The target was a HigA family addiction module antitoxin from Piscirickettsia salmonis, or possibly one domain of it. The binding site was mostly helical, with an acidic stretch bordering hydrophobic side chains, and it also took in the N-terminal tail and a short loop.

The target sequence was: MSRMHNPPHPGLLLAEMCDGIKEEQGLSRNAIAKHLKVTPGALSNVINGKASVTATMAIKLSKAFSVSAETWLRMQEAFDLWQAEKACKREKIEPLFKPSV

The starting binder was an antibody Fv with these variable domains: VH: DVQLQESGPSLVKPSQTLSLTCSVTGDSIRNGFWSWIRKFPGNRLEYMGYVLSDRIKNYNPSLKSRISITRDTSKNQYYLDLNSVTTEDTATYYCANLLKYYWGQGTLVTVSA VL: DIVLTQSPATLSVTPGNSVSLSCRASQSVVSMLHWYQQKSHESPRLLIKFASTLESGIPSRFSGSGSGTDFTLSINSVETEDFGMYFCQQNLYKPYTFGGGTKLEIK

Predicted structure:
């Protein structure tokens, strides 16, 4: 059970795409952030896994890149659930509704 | 509207390099993750890798020492090179984009002496 | 690598009956699990994306369910055009992986 590996933060995919844009077009991450209408800090925090991909960010990313907003959000969901499960592993929360017999 | 079409030889001898071309219409290969997938006899599918840019690529670790995926954005084509093939590399090869769900028609490549 | 185990390997059915195909992942892929149909001489055709979202143009007799590790593709009232191979695919973890497939054939 607990030997499952962490799902990747969507920031890893975003970093890869930003690196591709830099290689092909010469655009820095700051220039990409400007194109997305976000601060360079906001972009960097998502890339480094310090901030979540919000619904607003997912929409902006989907407009600029060939990755759907749903893909961004589902990757973030997977990461968040894994982190929360580990953080709550030792908490005992009993069901409020008893299963039928 | 988006079409992917594989082309290349149908027969390759062992120890040679298998080389295939994917021609893409209806979308730019500058946009997204352009992949090669193969289907072995017996219907097992294997993701081989993708190309995002000239330097940004992802290869299945099972193939890392043998595989190269490249592109030519002026022709809107991307390529597979698989070195040192054996009969175990006999498969139907597909170009695909697994994040946009695009697939080519597939091309059978047989590796035999 | 994430192993996707499909069962059964072959499923024989009389047209008009309903069937369910299973895909089990070796670890959670949440809902980043997609279903394809592939008939002989054709490219794979996307049926279901993100476990349960029916792709545009796919008949409503197809449906998907599940999340995490256990996924099901259901076909209500199988038609003769539905016979062929079905496989699941995950794109959360690299390398992306496919299930071993289920062959749906006429009984």

All structures here, and all effects on binding, came from a prediction model rather than from experiments. Binder residues carry H: for the heavy chain or L: for the light chain, while target residues have no prefix. Numbering runs sequentially along each chain and follows no antibody scheme. Each mutant was compared with the parent, the best design up to that point.

At the start, the heavy chain covered the target from Leu13 to Glu24, with H:Phe33 against Leu13, Met17 and Val67. The light chain lay across the tail, from Met4 to Pro8, and the helix from Glu70 to Ala78.

The first mutant combined H:Arg55Lys with H:Leu99Thr, and its predicted affinity was about the same as the parent's. In CDR-H2, lysine kept the packing and backbone hydrogen bond with Glu23 but lost arginine's salt bridge. In CDR-H3, leucine had only grazed Val67 and Thr71, whereas threonine hydrogen-bonded to the backbone of Ser66. A loss and a gain may have cancelled, or neither mattered much. The parent was retained.

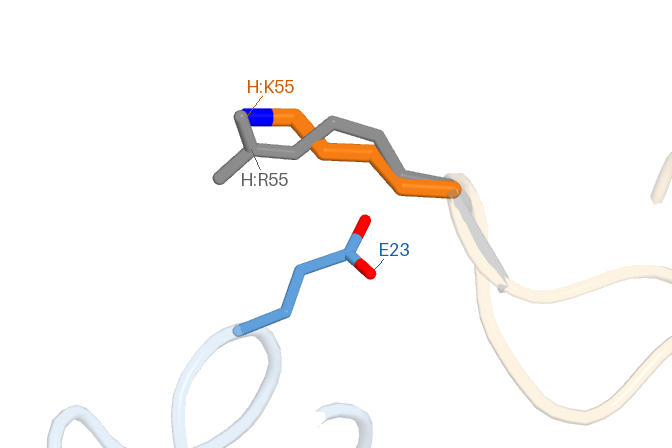
H:Arg55Lys beside Glu23, with the old side chain in gray, the new one in orange and target residues in blue. Throughout, dashed lines are the polar contacts of just the one model drawn; only those that persist from model to model count as bonds in the text.

L:Ser31Ala together with L:Tyr93Phe gave a better predicted binder. Each substitution removed a hydroxyl group. In CDR-L1, serine had hydrogen-bonded to Arg74, and alanine packed against it instead. In CDR-L3, tyrosine had bonded to the His5 backbone and lain along Asn6, Pro7 and Pro8, while phenylalanine rested on His5 and Pro7. A polar group must shed water to enter an interface, so those hydrogen bonds may have been worth little. Neither substitution could be credited alone, and both were carried forward in the new parent.

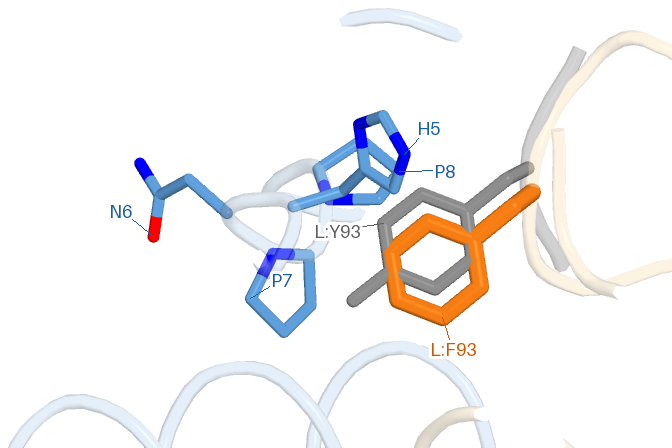
L:Tyr93Phe with His5, Asn6, Pro7 and Pro8.

H:Ile56Thr left predicted binding essentially unchanged. This CDR-H2 isoleucine had leaned on Glu16 and Asp19, and threonine, also branched but smaller and more polar, reached only Glu16. The Asp19 contact therefore seemed dispensable. Isoleucine stayed.

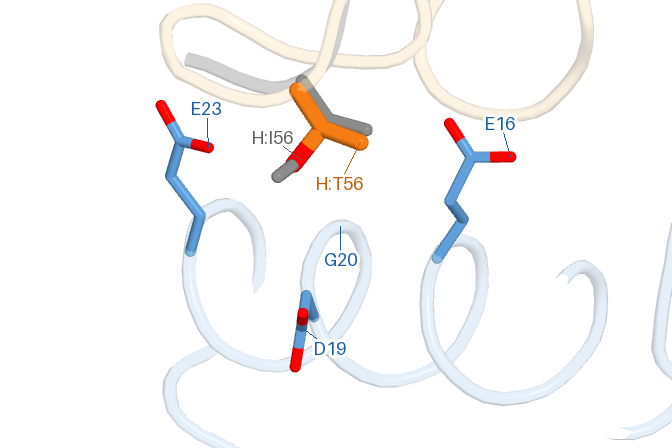
H:Ile56Thr near Glu16, Asp19, Gly20 and Glu23.

With H:Ile56Ser and L:Ala31Asp, predicted affinity was much lower. Serine exchanged the packing on Glu16 and Asp19 for a hydrogen bond to Glu16. Aspartate formed a salt bridge with Arg74, but it also brought negative charge close to Glu77, and L:Leu92 lost a contact that it made with Met75 in the parent. Repulsion or lost packing could have outweighed the new polar bonds, although the two substitutions could not be judged separately. Both were dropped.

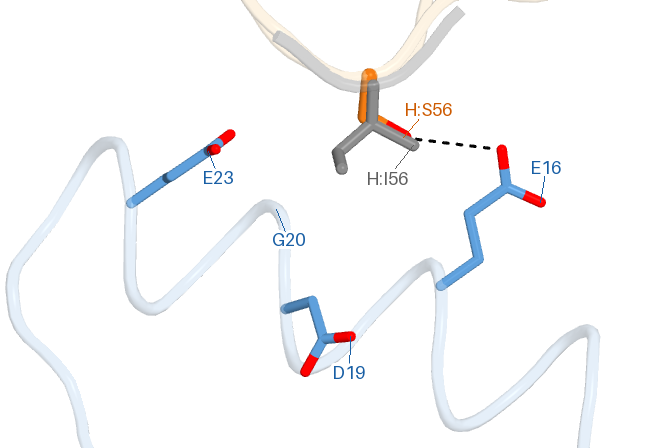
H:Ile56Ser near Glu16, Asp19, Gly20 and Glu23.

The L:Leu92Trp mutant was expected to be a weaker binder. Leucine in CDR-L3 had sat against Met75 and Ala78, and the larger indole touched Pro7, Pro8, Ala78 and Phe79. Elsewhere L:Lys49 gained a salt bridge to Glu70, but L:Val30 came away from Glu77 and L:Ala31 from Arg74. The ring probably made room for itself at the expense of CDR-L1, a reminder to inspect the neighbours of any enlarged side chain. Leucine was kept.

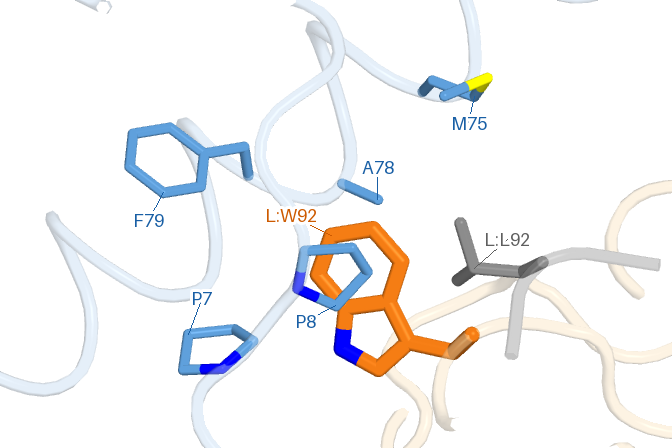
L:Leu92Trp among Pro7, Pro8, Met75, Ala78 and Phe79.

L:Phe93Asn scored far below the parent in predicted binding. Where phenylalanine had packed against His5 and Pro7, asparagine only brushed the tail. L:Gln27 also lost its hold on Met4 and the His5 backbone, and L:Leu92 left Met75, while H:Arg55 picked up a salt bridge with Glu23. Aromatic rings stack well on proline, and a ring here, whether tyrosine or phenylalanine, appeared to keep the tail against the light chain. The parent stood.

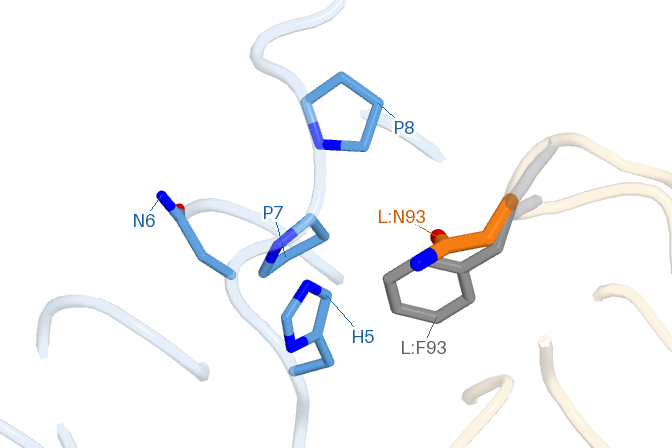
L:Phe93Asn with His5, Asn6, Pro7 and Pro8.

Predicted binding was stronger with H:Leu99Phe. Leucine had hardly reached Val67 and Thr71, but phenylalanine settled against Thr71. The longer, flat side chain probably filled spare room beneath CDR-H3, and it did so without costing contacts elsewhere. This mutant became the parent.

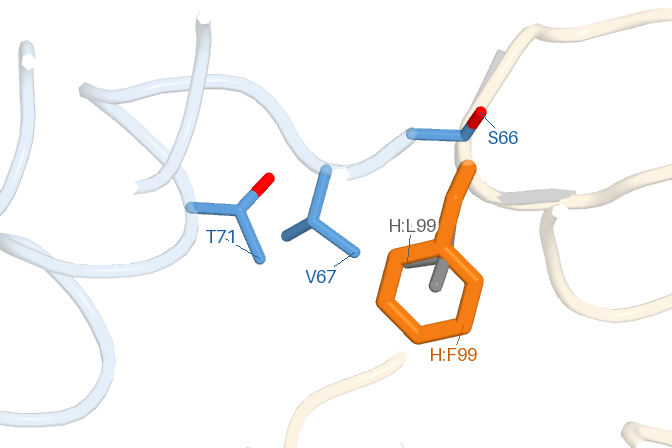
H:Leu99Phe beside Ser66, Val67 and Thr71.

A mutant carrying H:Tyr50Leu and H:Leu52Gln was a much poorer predicted binder. Both positions lay in CDR-H2, facing Glu16. Tyrosine had hydrogen-bonded to that residue, and its replacement made no stable contact. Leucine at H:52 had packed on Glu16 and Met17, whereas glutamine merely skimmed them and Gly20. Backbone hydrogen bonds from H:Asp54 to Glu23 and from L:Asp1 to His5 also disappeared, though H:Arg55 gained its salt bridge to Glu23. Weakening the hold around Glu16 was the likely cause, with each substitution's share unknown. Neither was kept.

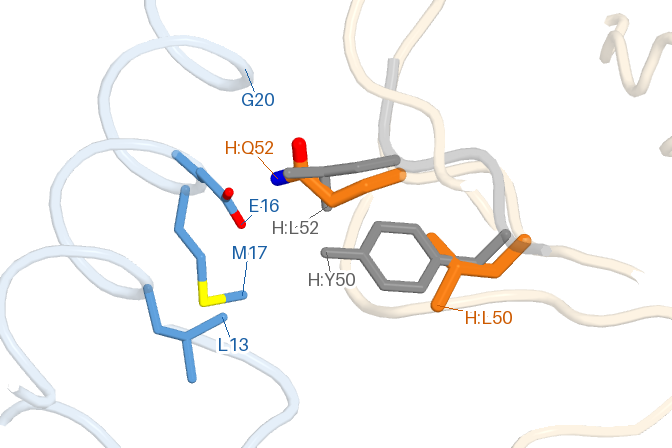
H:Tyr50Leu and H:Leu52Gln with Leu13, Glu16, Met17 and Gly20.

H:Asp54Ala scored about level with the parent in predicted affinity. The CDR-H2 aspartate had made a backbone hydrogen bond with Glu23 while holding a like charge near it. Alanine removed that charge and made a backbone bond with Glu24 instead, and H:Ser53 took over the packing on Glu24 from H:Arg30. Relieving the apparent repulsion brought no net benefit, perhaps because water already screened it. Aspartate remained.

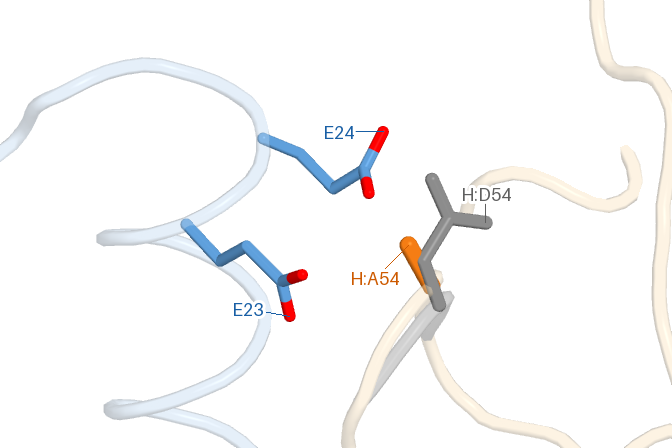
H:Asp54Ala beside Glu23 and Glu24.

After L:Met32Tyr and L:Phe50Tyr, predicted binding was far weaker, and the model could not place the binder with confidence. In the parent, the CDR-L1 methionine had packed on Thr71 and Arg74, and the CDR-L2 phenylalanine on Glu70, Thr71 and Arg74. A rigid ring in place of flexible methionine, or the added hydroxyls, may have crowded this helix face. With no reliable new contacts to examine, that remained a guess, and the pair was discarded.

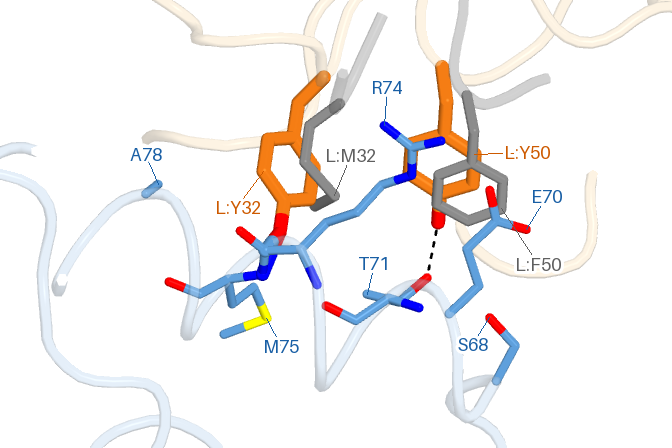
L:Met32Tyr and L:Phe50Tyr with Ser68, Glu70, Thr71, Arg74, Met75 and Ala78.

Predicted affinity was lower for L:Val30Glu. Valine in CDR-L1 had touched Arg74, Glu77 and Ala78, while glutamate kept only Ala78 and formed no salt bridge with Arg74. The heavy chain's contacts shifted too. H:Asp27 and H:Asn31 bonded to Ser66 and H:Ser53 met Gly20, but H:Arg30 lost its packing and salt bridge with Glu24, and H:Asp54 its bond to Glu23. An acid next to Glu77 plausibly suited the helix less well than a compact hydrophobic group. Valine was retained.

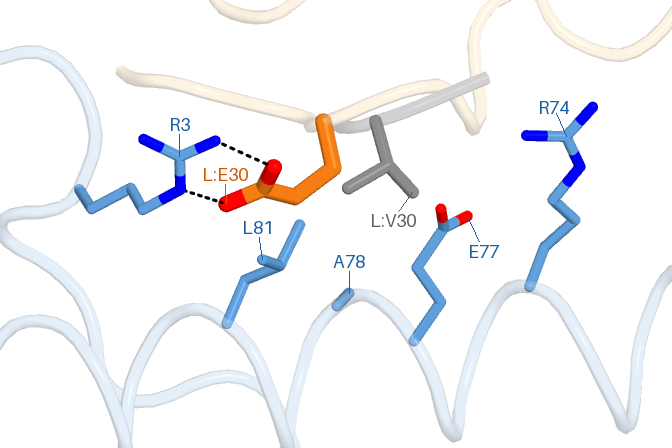
L:Val30Glu near Arg3, Arg74, Glu77, Ala78 and Leu81.

Pairing H:Gly32Ala with L:Leu92Phe produced a poorer predicted binder. Alanine in CDR-H1, like glycine, scarcely met Ser66. Phenylalanine gave up Met75 and spread over Pro7, Pro8, Ala78 and Trp82. The heavy chain gained packing on Ile21, Leu13 and Ser66, but L:Gln27 lost its packing on Met4, L:Val30 on Glu77 and L:Ala31 on Arg74. The CDR-L1 losses echoed those seen with tryptophan, which pointed to excess bulk at L:92 without clearing the alanine. The parent did not change.

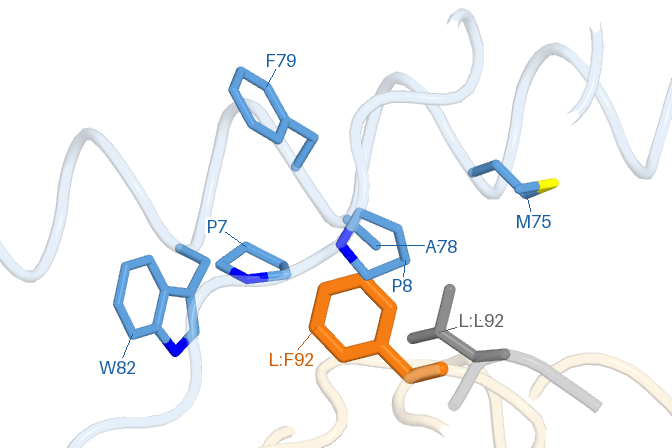
L:Leu92Phe among Pro7, Pro8, Met75, Ala78, Phe79 and Trp82.

H:Asp54Tyr made no appreciable difference to predicted affinity. Tyrosine packed against Glu23, replacing both the backbone hydrogen bond and the close approach of like charges. Since acidic, small and aromatic residues all fared alike, this position seemed tolerant. The substitution was not adopted.

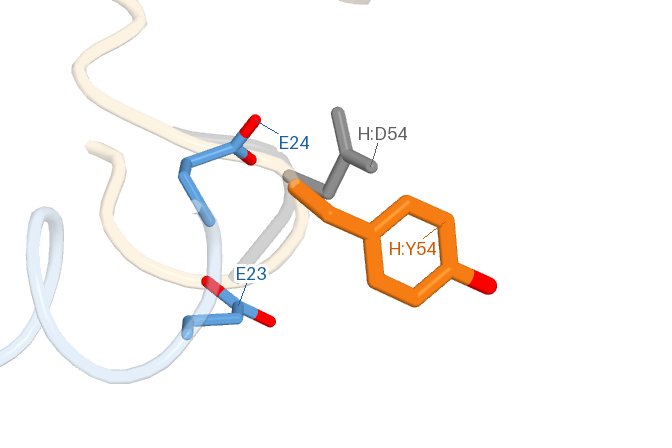
H:Asp54Tyr beside Glu23 and Glu24.

The H:Asn31Asp mutant was expected to be a much weaker binder. Both asparagine and aspartate made only glancing contact with Ser66 from CDR-H1, and the one loss was the backbone bond from H:Asp54 to Glu23. These contacts did not explain so large an effect. Added negative charge facing an acidic part of the target was a possible cause, as charges act beyond touching distance. Asparagine stayed.

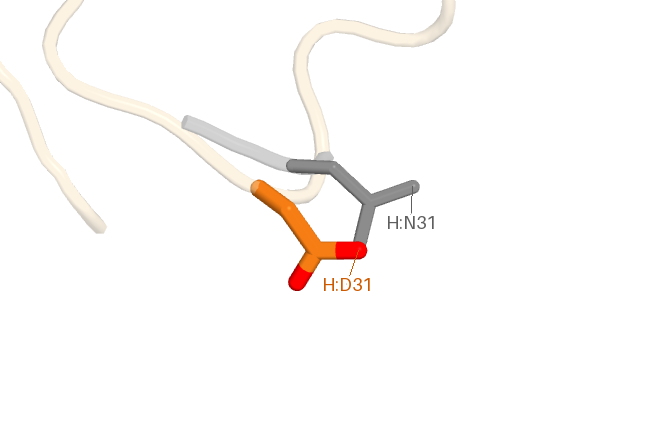
H:Asn31Asp, with the old binder overlaid on the new pose and no target residue near enough to draw.

L:Lys94Thr scored below the parent in predicted binding. Lysine had reached from CDR-L3 to form a salt bridge with Glu16, but the short, neutral threonine found no lasting partner. The bond from H:Asp54 to Glu23 was lost as well. The result suggested that Glu16 benefited from a positive partner, and lysine was kept.

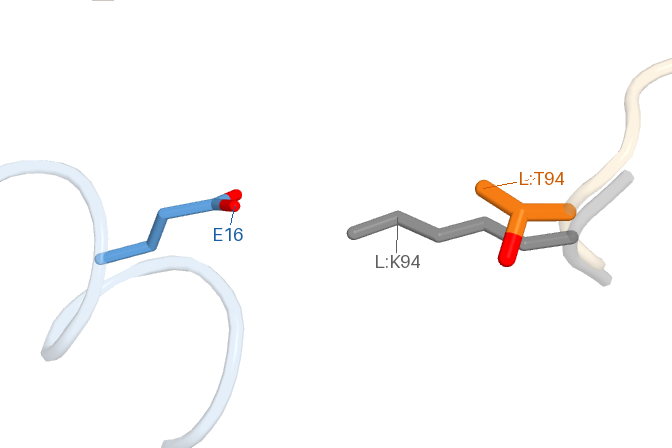
L:Lys94Thr with Glu16.

With H:Gly32Gln, predicted affinity was higher. Glycine had lain only just within reach of Ser66, whereas glutamine packed against it, and the neighbouring H:Asn31 gained contact with Ile21. Glutamine apparently had the length to span a gap that alanine had left open, and it added no charge. It was carried forward in the new parent.

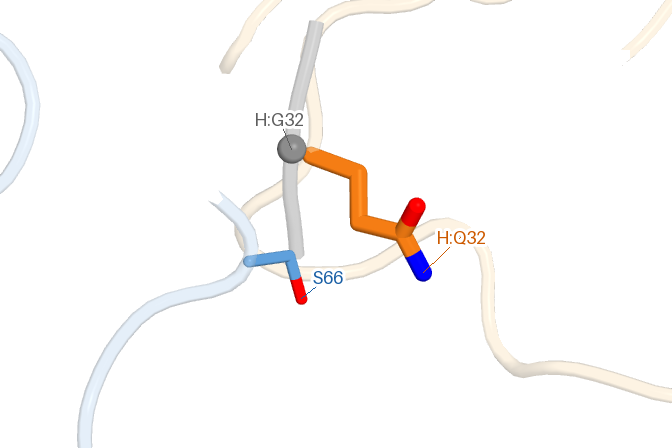
H:Gly32Gln beside Ser66.

H:Leu52Asp gave a far poorer predicted binder, for which no dependable binding pose emerged. Leucine had covered Met17 and part of Glu16. Aspartate would have offered little to the methionine and put a negative charge beside the glutamate, though the uncertain structure could not confirm this. Along with the earlier glutamine mutant, it suggested a need for hydrophobic character here. Leucine remained.

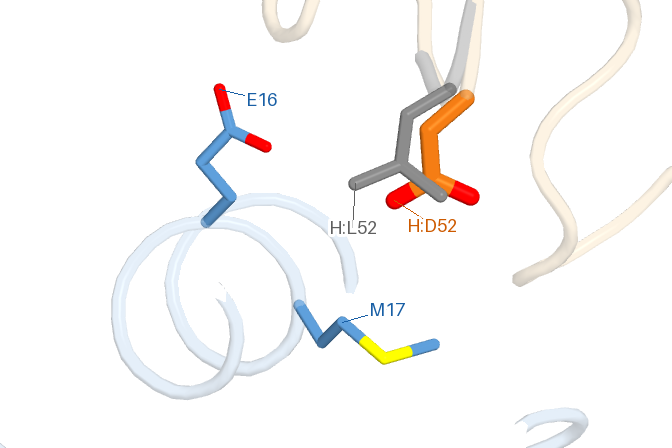
H:Leu52Asp with Glu16 and Met17, the mutant overlaid on the earlier design's pose.

H:Ile56Thr, now made in the current parent, again had about the same predicted affinity. As before, threonine kept the packing on Glu16 and gave up Asp19, so the intervening substitutions had not changed this position's tolerance. Isoleucine was retained.

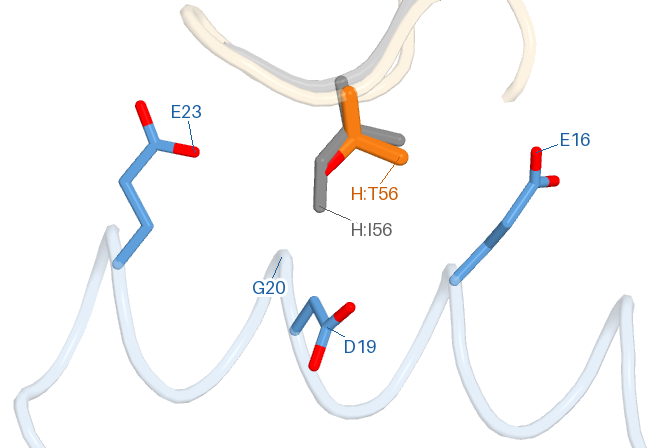
H:Ile56Thr near Glu16, Asp19, Gly20 and Glu23.

The best design overall carried H:Gly32Gln, H:Leu99Phe, L:Ser31Ala and L:Tyr93Phe. It was expected to be a much stronger binder than the starting antibody, and its interface was modelled with confidence.

Its sequences were: VH: DVQLQESGPSLVKPSQTLSLTCSVTGDSIRNQFWSWIRKFPGNRLEYMGYVLSDRIKNYNPSLKSRISITRDTSKNQYYLDLNSVTTEDTATYYCANLFKYYWGQGTLVTVSA VL: DIVLTQSPATLSVTPGNSVSLSCRASQSVVAMLHWYQQKSHESPRLLIKFASTLESGIPSRFSGSGSGTDFTLSINSVETEDFGMYFCQQNLFKPYTFGGGTKLEIK

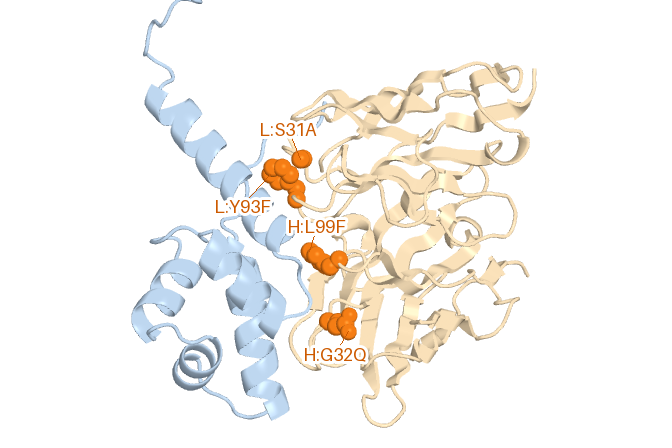
The whole final complex, with the target in pale blue, the binder in pale orange and side chains that differ from the start as orange spheres.

Taken together, the predictions favored close, uncharged packing supported by well-placed polar partners. Around Glu16 and Met17, they favored hydrophobic leucine at H:52 and positive lysine at L:94, alongside the hydrogen-bonding H:Tyr50, which was never changed alone. Near Ser66, Val67 and Thr71, they favored side chains long enough to reach the target, namely glutamine at H:32 and phenylalanine at H:99. The tail was best met by an aromatic ring at L:93. The helix from Glu70 to Ala78 was best served by modest nonpolar residues at L:30, L:31 and L:92, with L:Met32 and L:Phe50 left in place. H:Phe33 on the hydrophobic patch, and H:Arg30 and H:Arg71 at Glu24, also belonged to the interface but went untested. H:54 accepted varied side chains, and H:56 accepted threonine.

The predictions argued against new acids at H:31, H:52 and L:30, and possibly L:31, against large rings at L:92, and against paired tyrosines at L:32 and L:50. They also disfavored giving up the ring at L:93 or the charge at L:94. A new contact tended to be favored when it filled empty space and left its neighbours' contacts intact.